Target, a transposase from Chroococcidiopsis: MFIRIKQVKGNSYFYLMESQGVEGKPHPVPKTIAYLGNQKAAISRLKASDYPAKDKLLSQVRAATPSVGKNQGKRGRPKQNPPA

Starting minibinder: SNPPEMVLDFMDEMPEAYAEVMSDDEVTRVVGRKFNAVLAKVQANPGATEEIIREAREDMNADIAEKAKQQ

Folding the sequences together gives this model.
């Protein structure tokens, strides 16, 4: 099970997904298990659930905060000076 | 047809469409209700997935158009 995130106008919406093997397909296909809602609703629904991996799923929902991208852009290629 | 992929595509479409005419809290509630209905129908009849989604999209578009008139 894993979390899929859809961002719309600065808001994140969360879906509970599972990869499932499909006969006649060469690759597993993601299957939607449930719509969880925005971040607040998703945390609330996961806490209320009995999913065996709910702590992992909660971590994935909480890690989806908007600040994640700020640290990745500068450190990727420090040896390359921008031409401009 | 590919029912899980078709459901995944519609799943992504719904919050984008509803967010044009309603708040985050309303999108959370309305998409949750309507998408769970689609999931239930697909589970009951996977062979009809394309028709179920087509009907649900038409309902969504009509609902959005009506809300846009009220603004």
């Amino acid at each position: 099970m894993f979390i899929r995130i859809k961002q719309v106008k600065g808001n994140s919406y969360f879906y509970l997904m599972e990869s499932q093997g499909v006969e006649g397909k060469p690759h597993p296909v993601p299957k939607t298990i449930a719509y969880l809602g925005n971040q607040k609703a998703a945390i609330s629904r996961l806490k209320a659930s009995d999913y065996p991996a709910k702590d992992k799923l909660l971590s994935q929902v909480r890690a989806a905060t908007p600040s994640v991208g700020k640290n990745q852009g500068k450190r990727g290629r420090p040896k390359q000076n921008p031409p401009a | 047809s590919n029912p899980p992929e078709m459901v995944l595509d519609f799943m992504d479409e719904m919050p984008e469409a509803y967010a044009e005419v309603m708040s985050d809290d309303e999108v959370t509630r309305v998409v949750g209700r309507k998408f769970n209905a689609v999931l239930a129908k697909v589970q009951a009849n996977p062979g009809a997935t394309e028709e179920i989604i087509r009907e649900a999209r038409e309902d969504m578009n009509a609902d959005i158009a009506e809300k846009a008139k009220q603004q």

All structures, and all gains, losses and ties in binding, are computed rather than measured.

## Mutant 1

E20I/N36P replaces binder Glu20 in helix 1, which forms a salt bridge with target Lys9, and Asn36 in helix 2, which grazes target Tyr35. This variant is predicted to bind far less tightly than the starting design, which remains the running best. No reliable pose emerges. Isoleucine cannot pair with lysine, and proline may disrupt helix 2.

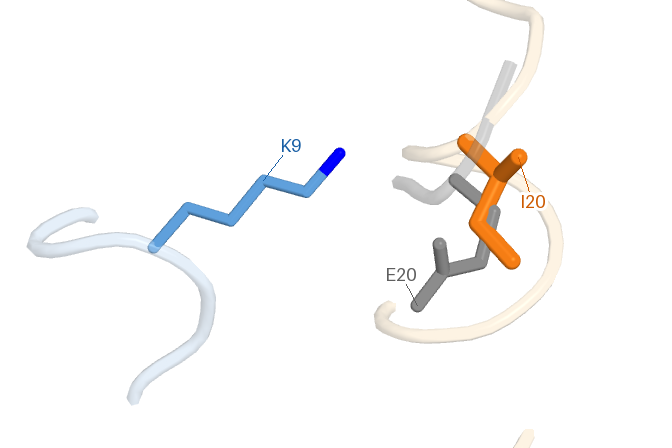
E20I near target Lys9, with old side chains gray, new ones orange and target residues blue in all close-ups. Here and below, any dashes link polar atoms that lie close in one sampled model; the text follows the consensus of the predictions, so the two can differ.

## Mutant 2

N2S/T28D alters the binder's loop residue Asn2, which brushes target Lys25, and Thr28 in helix 2, which packs against target Gly37 and Asn38 and hydrogen-bonds to the latter. Following these substitutions, the binder is expected to bind more tightly, and it becomes the running best. Ser2 meets target Val22, while Asp28 hydrogen-bonds to target Tyr35 and the Asn38 backbone. Binder Glu5 gains a salt bridge with target Lys25, so a better-seated N-terminus may contribute.

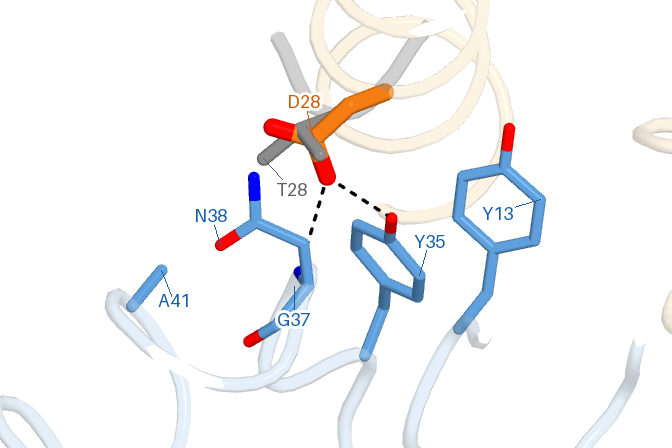
T28D with target Tyr35, Gly37 and Asn38.

## Mutant 3

L8I/D28G changes binder Leu8 in helix 1, which rests against target Arg4 and Pro30, and Asp28, with its hydrogen bonds to target Tyr35 and Asn38. Predicted affinity falls sharply. Ile8 touches target Met17 and Pro30, Gly28 has only a backbone hydrogen bond to target Tyr35, and binder Ser2 and Glu5 disengage. Both new residues favor helices less, which may add to the cost.

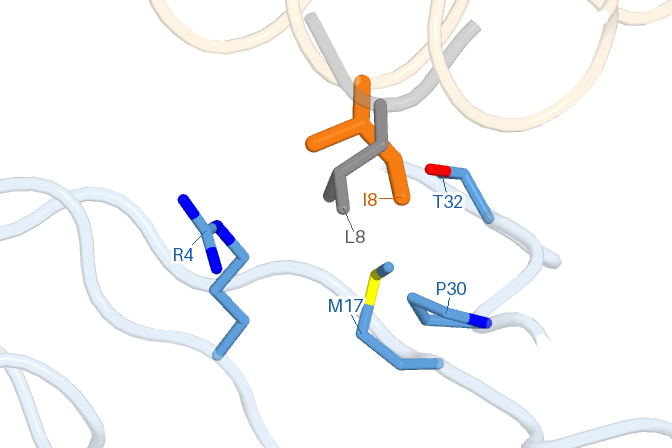
L8I with target Arg4, Met17 and Pro30.

## Mutant 4

V27Y/L39A replaces two helix 2 residues of the binder: Val27, against target Tyr13, and Leu39, against target Thr32 and Ala34. The change greatly hurts predicted binding. The binder adopts a different pose, with Tyr27 touching target Val8, Lys9, Asn11 and Tyr13, and Ala39 touching target Tyr35. The ring may be too bulky for the original arrangement.

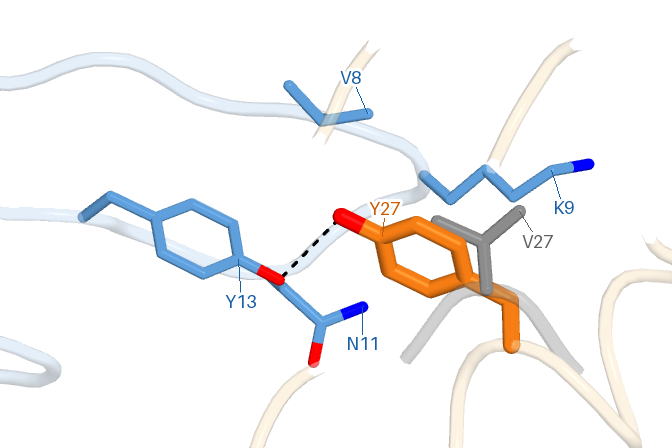
V27Y with target Val8, Lys9, Asn11 and Tyr13, the old binder laid onto the new pose.

## Mutant 5

L8S/E20G removes binder Leu8 from target Arg4 and Pro30, and replaces Glu20, which here only skims target Lys9. What this produces is much weaker predicted binding. Ser8 hydrogen-bonds to target Thr32, Gly20 still skims Lys9, and binder Met11 loses target Arg4 and Met17. The new hydrogen bonding probably cannot replace leucine's packing, and glycine may loosen helix 1.

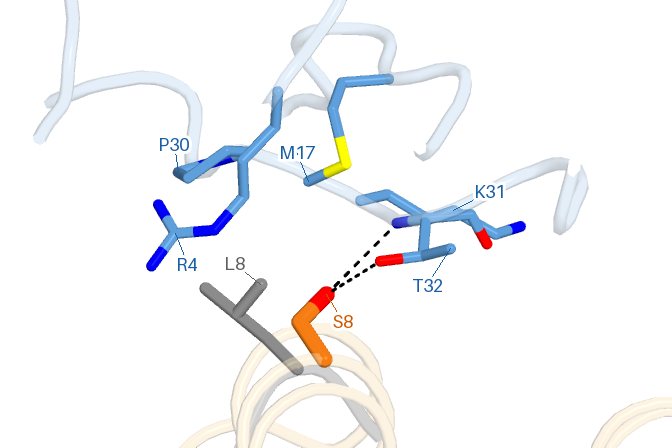
L8S with target Arg4, Pro30 and Thr32.

## Mutant 6

D28I/L39V exchanges binder Asp28, hydrogen-bonded to target Tyr35 and Asn38, and Leu39, which lies on target Thr32 and Ala34. The variant is predicted to bind far less tightly than the running best. The binder cannot be placed with confidence. Isoleucine's side chain cannot hydrogen-bond and valine has less reach than leucine, so either could contribute.

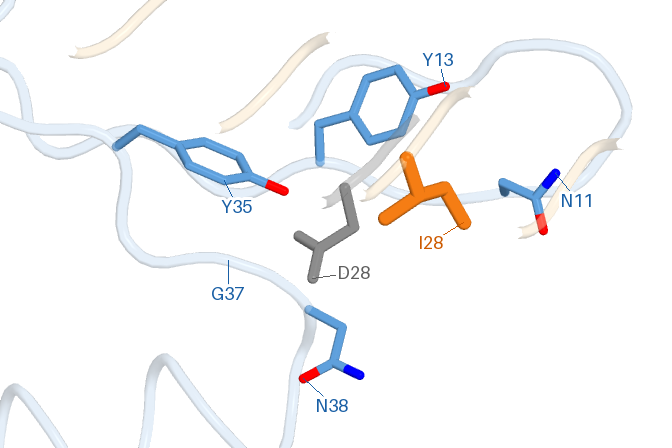
D28I with target Tyr35, Gly37 and Asn38.

## Mutant 7

P4A/V31S changes binder Pro4, which sits against target Val29 and Lys31 early in helix 1, and Val31 in helix 2, against target Tyr35. Following these substitutions, the binder is expected to bind less tightly. Ala4 only grazes its neighbors, Ser31 makes no lasting contact, and binder Ser2 leaves target Val22. Lost nonpolar packing at both sites is a likely reason.

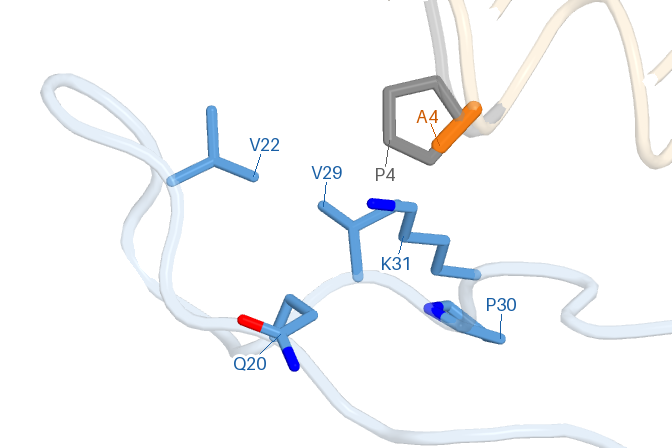
P4A with target Val29, Pro30 and Lys31.

## Mutant 8

E5R/V7S alters two helix 1 residues of the binder: Glu5, which pairs with target Lys25 and touches Val29, and Val7, which brushes target Thr32. Predicted affinity drops steeply. No dependable pose is found. Arginine would put a positive charge beside target Lys25, a plausible cause, though the serine's effect cannot be separated.

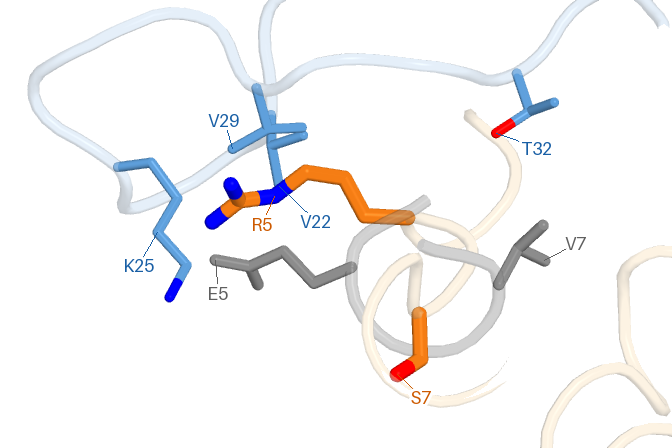
E5R/V7S laid onto the earlier design's pose, with target Lys25, Val29 and Thr32.

## Mutant 9

V7P/D12E replaces binder Val7, lightly touching target Thr32, and Asp12, which forms a salt bridge with target Arg4 and lies against Lys6. The change severely hurts predicted binding. The model yields no trustworthy pose. Glutamate preserves the charge, so proline distorting helix 1 seems the likelier cause, although the longer acid might also fit poorly.

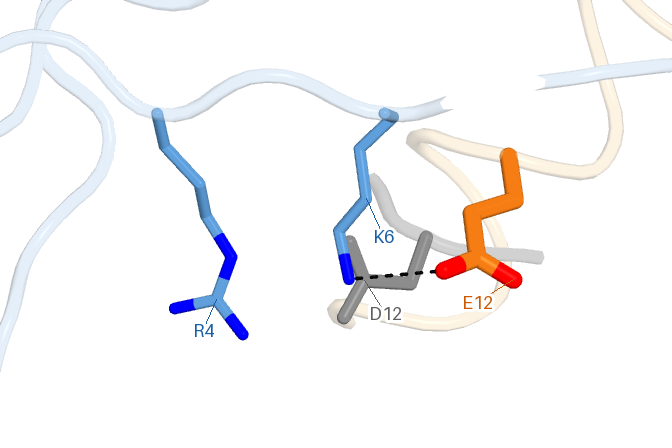
D12E with target Arg4 and Lys6.

## Mutant 10

A19E/E20R changes binder Ala19, whose backbone hydrogen-bonds to target Lys9, and Glu20, which grazes the same lysine. What results is weaker predicted binding. Glu19 rests against target Val8, Arg20 finds no steady partner, and binder Asp24 trades its hydrogen bond with target Tyr13 for one with Asn11. Arginine may be unwelcome beside the positive Lys9.

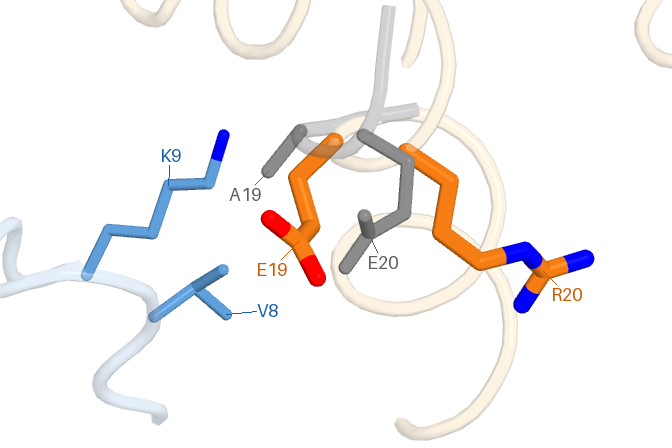
A19E/E20R with target Val8 and Lys9.

## Mutant 11

P15L/F35M replaces binder Pro15 in helix 1, against target Val8 and Tyr13, and Phe35 in helix 2, against target Tyr15 and Thr32. The variant is predicted to bind more tightly and becomes the running best. Leu15 reaches target Lys6, Tyr13, Tyr15 and Tyr35, while Met35 lies on target Tyr35. Binder Leu8 adds target Tyr15 and Met17 to its contacts. Leucine probably fills the aromatic patch better and regularizes the helix, but neither substitution is tested alone.

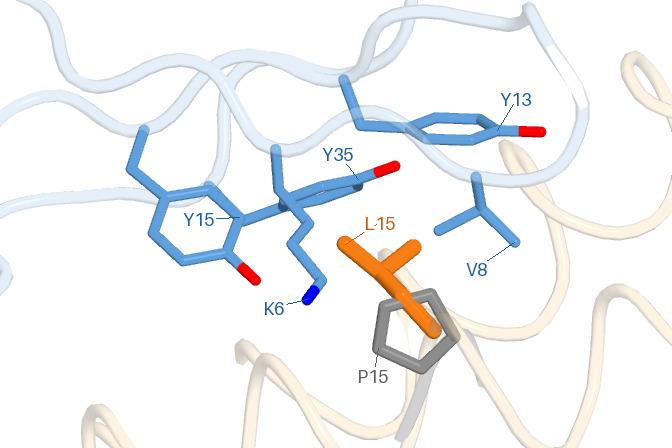
P15L with target Lys6, Tyr13, Tyr15 and Tyr35.

## Mutant 12

E20D/L39A shortens binder Glu20, now in a salt bridge with target Lys9, and Leu39, which covers target Thr32 and Ala34. Following these substitutions, the binder is expected to bind less tightly. Asp20 keeps the salt bridge, but Ala39 loses steady contact and binder Met11 leaves target Tyr35. This points toward the missing leucine, consistent with mutants 4 and 6.

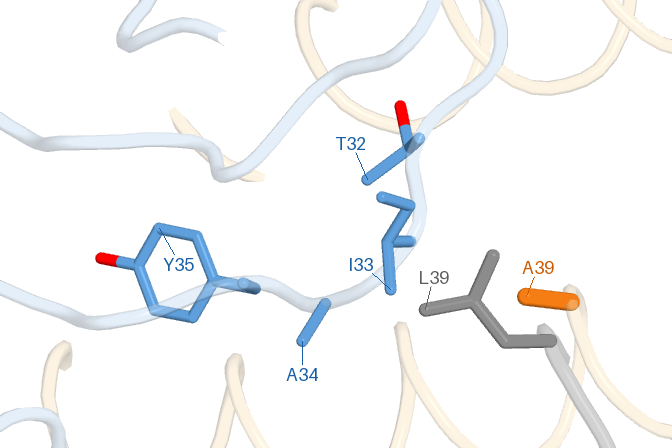
L39A with target Thr32, Ala34 and Tyr35.

## Mutant 13

S2W/L8S changes binder Ser2, against target Val22, and Leu8, which is nestled among target Arg4, Tyr15, Met17 and Pro30. Predicted affinity goes down greatly. Trp2 makes no stable contact, Ser8 barely reaches the target, and binder Glu5 loses target Lys25 and Val29. As in mutant 5, serine seems too small and polar for this site.

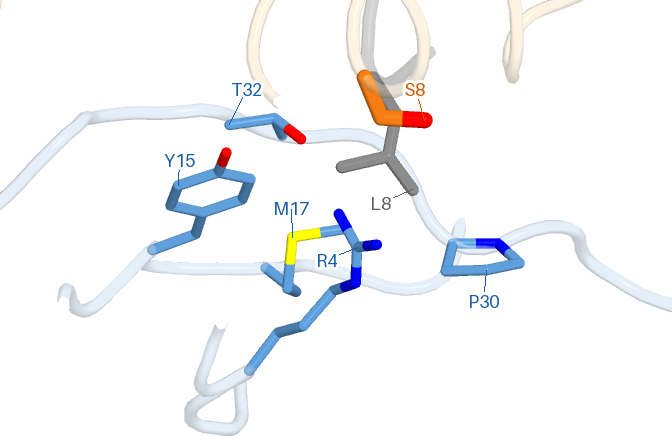
L8S with target Arg4, Tyr15, Met17 and Pro30.

## Mutant 14

D28T/K69R restores threonine in place of binder Asp28, which hydrogen-bonds to the backbone of target Asn38, and changes Lys69 in helix 3, which has no steady target contact. The change helps predicted binding, and the mutant becomes the running best. Thr28 keeps the hydrogen bond and packs against target Gly37 and Asn38, while Arg69 also lacks steady contact. The added packing may help, though an indirect effect of arginine is possible. The gain in mutant 2 may therefore owe more to Ser2 than to Asp28.

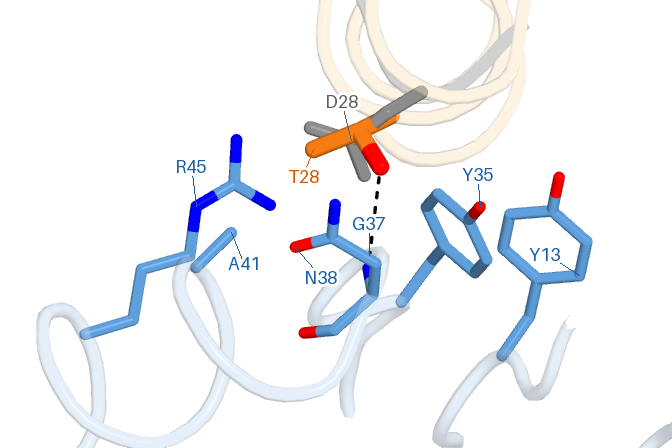
D28T with target Tyr35, Gly37 and Asn38.

## Mutant 15

P4E/D24Y replaces binder Pro4, against target Val29 and Lys31, and Asp24 in helix 2, which touches target Asn11 and hydrogen-bonds to Tyr13 and Asn38. What this produces is far weaker predicted binding. Tyr24 contacts all three and hydrogen-bonds to the backbone of target Ser12, but aspartate's bonds are gone. Glu4 keeps only target Lys31, and binder Ser2 and Glu5 detach. Extra bulk apparently cannot offset these losses.

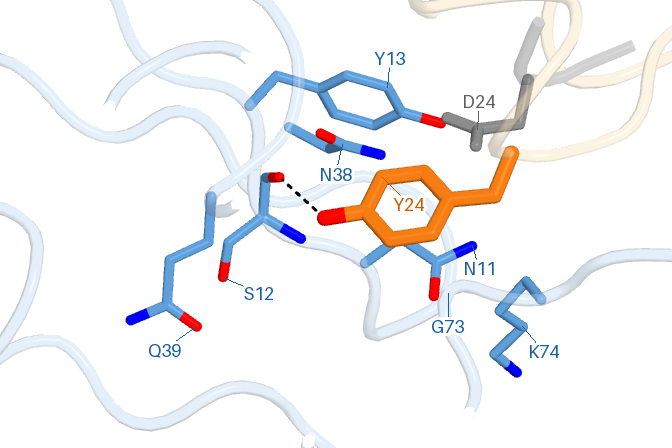
D24Y with target Asn11, Ser12, Tyr13 and Asn38.

## Mutant 16

P4Q/T28E alters binder Pro4, on target Val29 and Lys31, and Thr28, on target Gly37 and Asn38. The variant is predicted to bind less tightly than the running best. Glu28 keeps the hydrogen bond to the target Asn38 backbone, touches Ala41 and gains a salt bridge with Arg45. Gln4, however, loses target Val29, and binder Ser2 and Glu5 again detach, suggesting that proline positions the N-terminus.

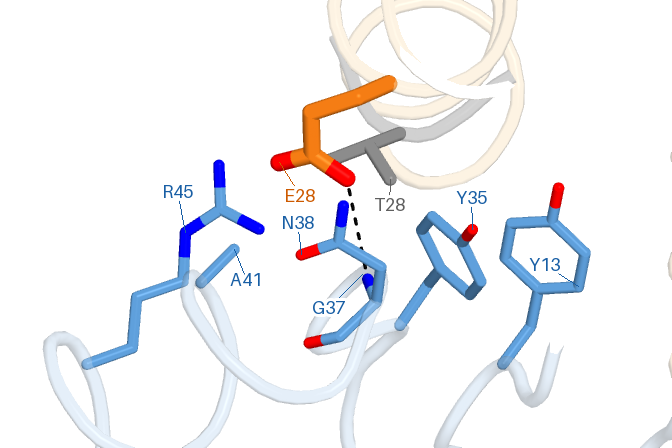
T28E with target Asn38, Ala41 and Arg45.

## Mutant 17

T28D/G32S changes binder Thr28, against target Gly37 and Asn38, and Gly32 in helix 2, which skims target Tyr35. Following these substitutions, the binder is expected to bind about as tightly as the running best, and neither is carried forward. Asp28 retains the packing and backbone hydrogen bond with target Asn38 but loses Gly37, while Ser32 settles against target Tyr35. These small changes may cancel, or both may matter little.

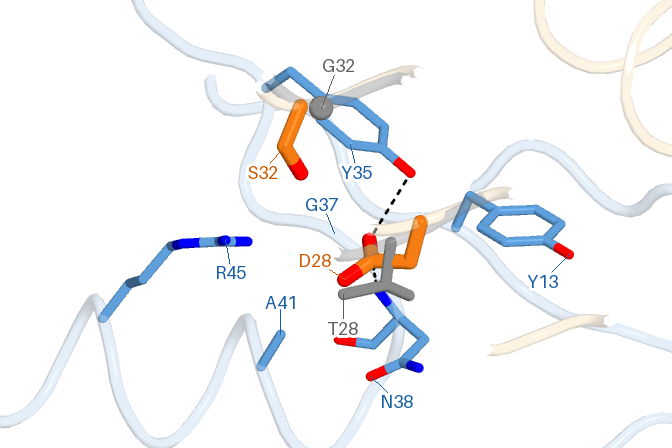
T28D/G32S with target Tyr35, Gly37 and Asn38.

## Mutant 18

E5K/D24I removes two binder acids: Glu5, paired with target Lys25, and Asp24, hydrogen-bonded to target Tyr13 and Asn38. Predicted affinity falls sharply. Lys5 has no lasting contact, and Ile24 touches target Asn11 and Asn38 without hydrogen bonding. Charge reversal and lost polar bonds probably both contribute, echoing mutants 8 and 15.

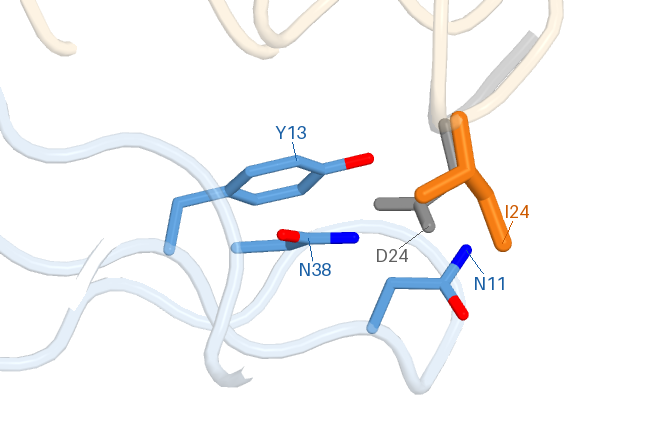
D24I with target Asn11, Tyr13 and Asn38.

## Mutant 19

L8Y/L15W enlarges binder Leu8, among target Arg4, Tyr15, Met17 and Pro30, and Leu15, among target Lys6, Tyr13, Tyr15 and Tyr35. The change greatly hurts predicted binding. No credible pose remains, perhaps because one or both rings overfill sites that accommodate leucine.

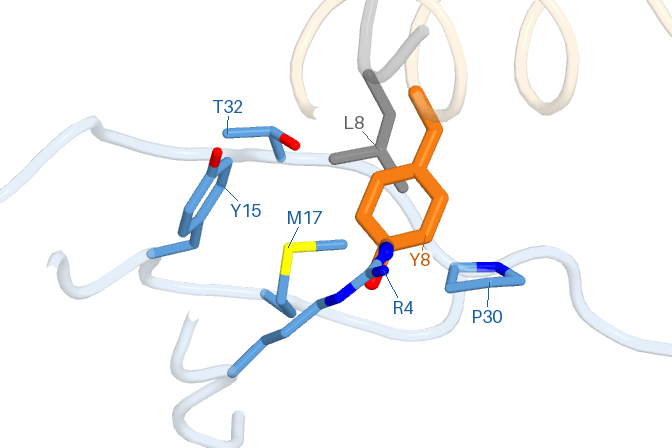
L8Y with target Arg4, Tyr15, Met17 and Pro30.

## What the predictions favor

The overall best is mutant 14, which carries N2S/P15L/F35M/K69R. It has a confidently modelled interface and is predicted to bind far more tightly than the starting design.

Final sequence: SSPPEMVLDFMDEMLEAYAEVMSDDEVTRVVGRKMNAVLAKVQANPGATEEIIREAREDMNADIAEKARQQ

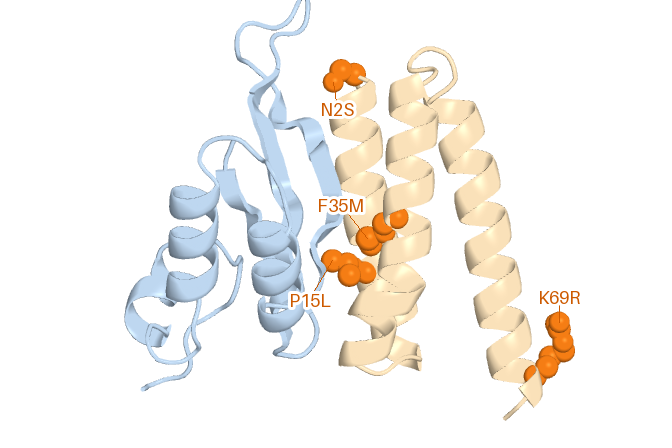
The final complex, with the target pale blue, the binder pale orange and side chains that differ from the start as orange spheres.

Because substitutions come in pairs, preferences at single positions are inferences. The predictions favor medium-sized nonpolar side chains against the target's strands. Binder Leu8, Met11 and Leu15 gather around target Tyr15, binder Val27 and Met35 meet target Tyr13 and Tyr35 respectively, and binder Leu39 covers target Thr32 and Ala34. At the N-terminus, binder Ser2 and Pro4 lie against target Val22 and Val29.

Acids suit the surrounding positive charges: binder Glu5, Asp12, Glu16 and Glu20 pair with target Lys25, Arg4, Lys6 and Lys9, respectively. In helix 2, the predictions favor binder Asp24 for hydrogen bonds to target Tyr13 and Asn38, and a small polar residue at binder position 28, threonine or aspartate, to engage the target Asn38 backbone.

They disfavor positive charge at binder positions 5 and 20, large rings at 8, 15, 24 and 27, smaller side chains at 8 and 39, replacement of Pro4, and new prolines within the helices.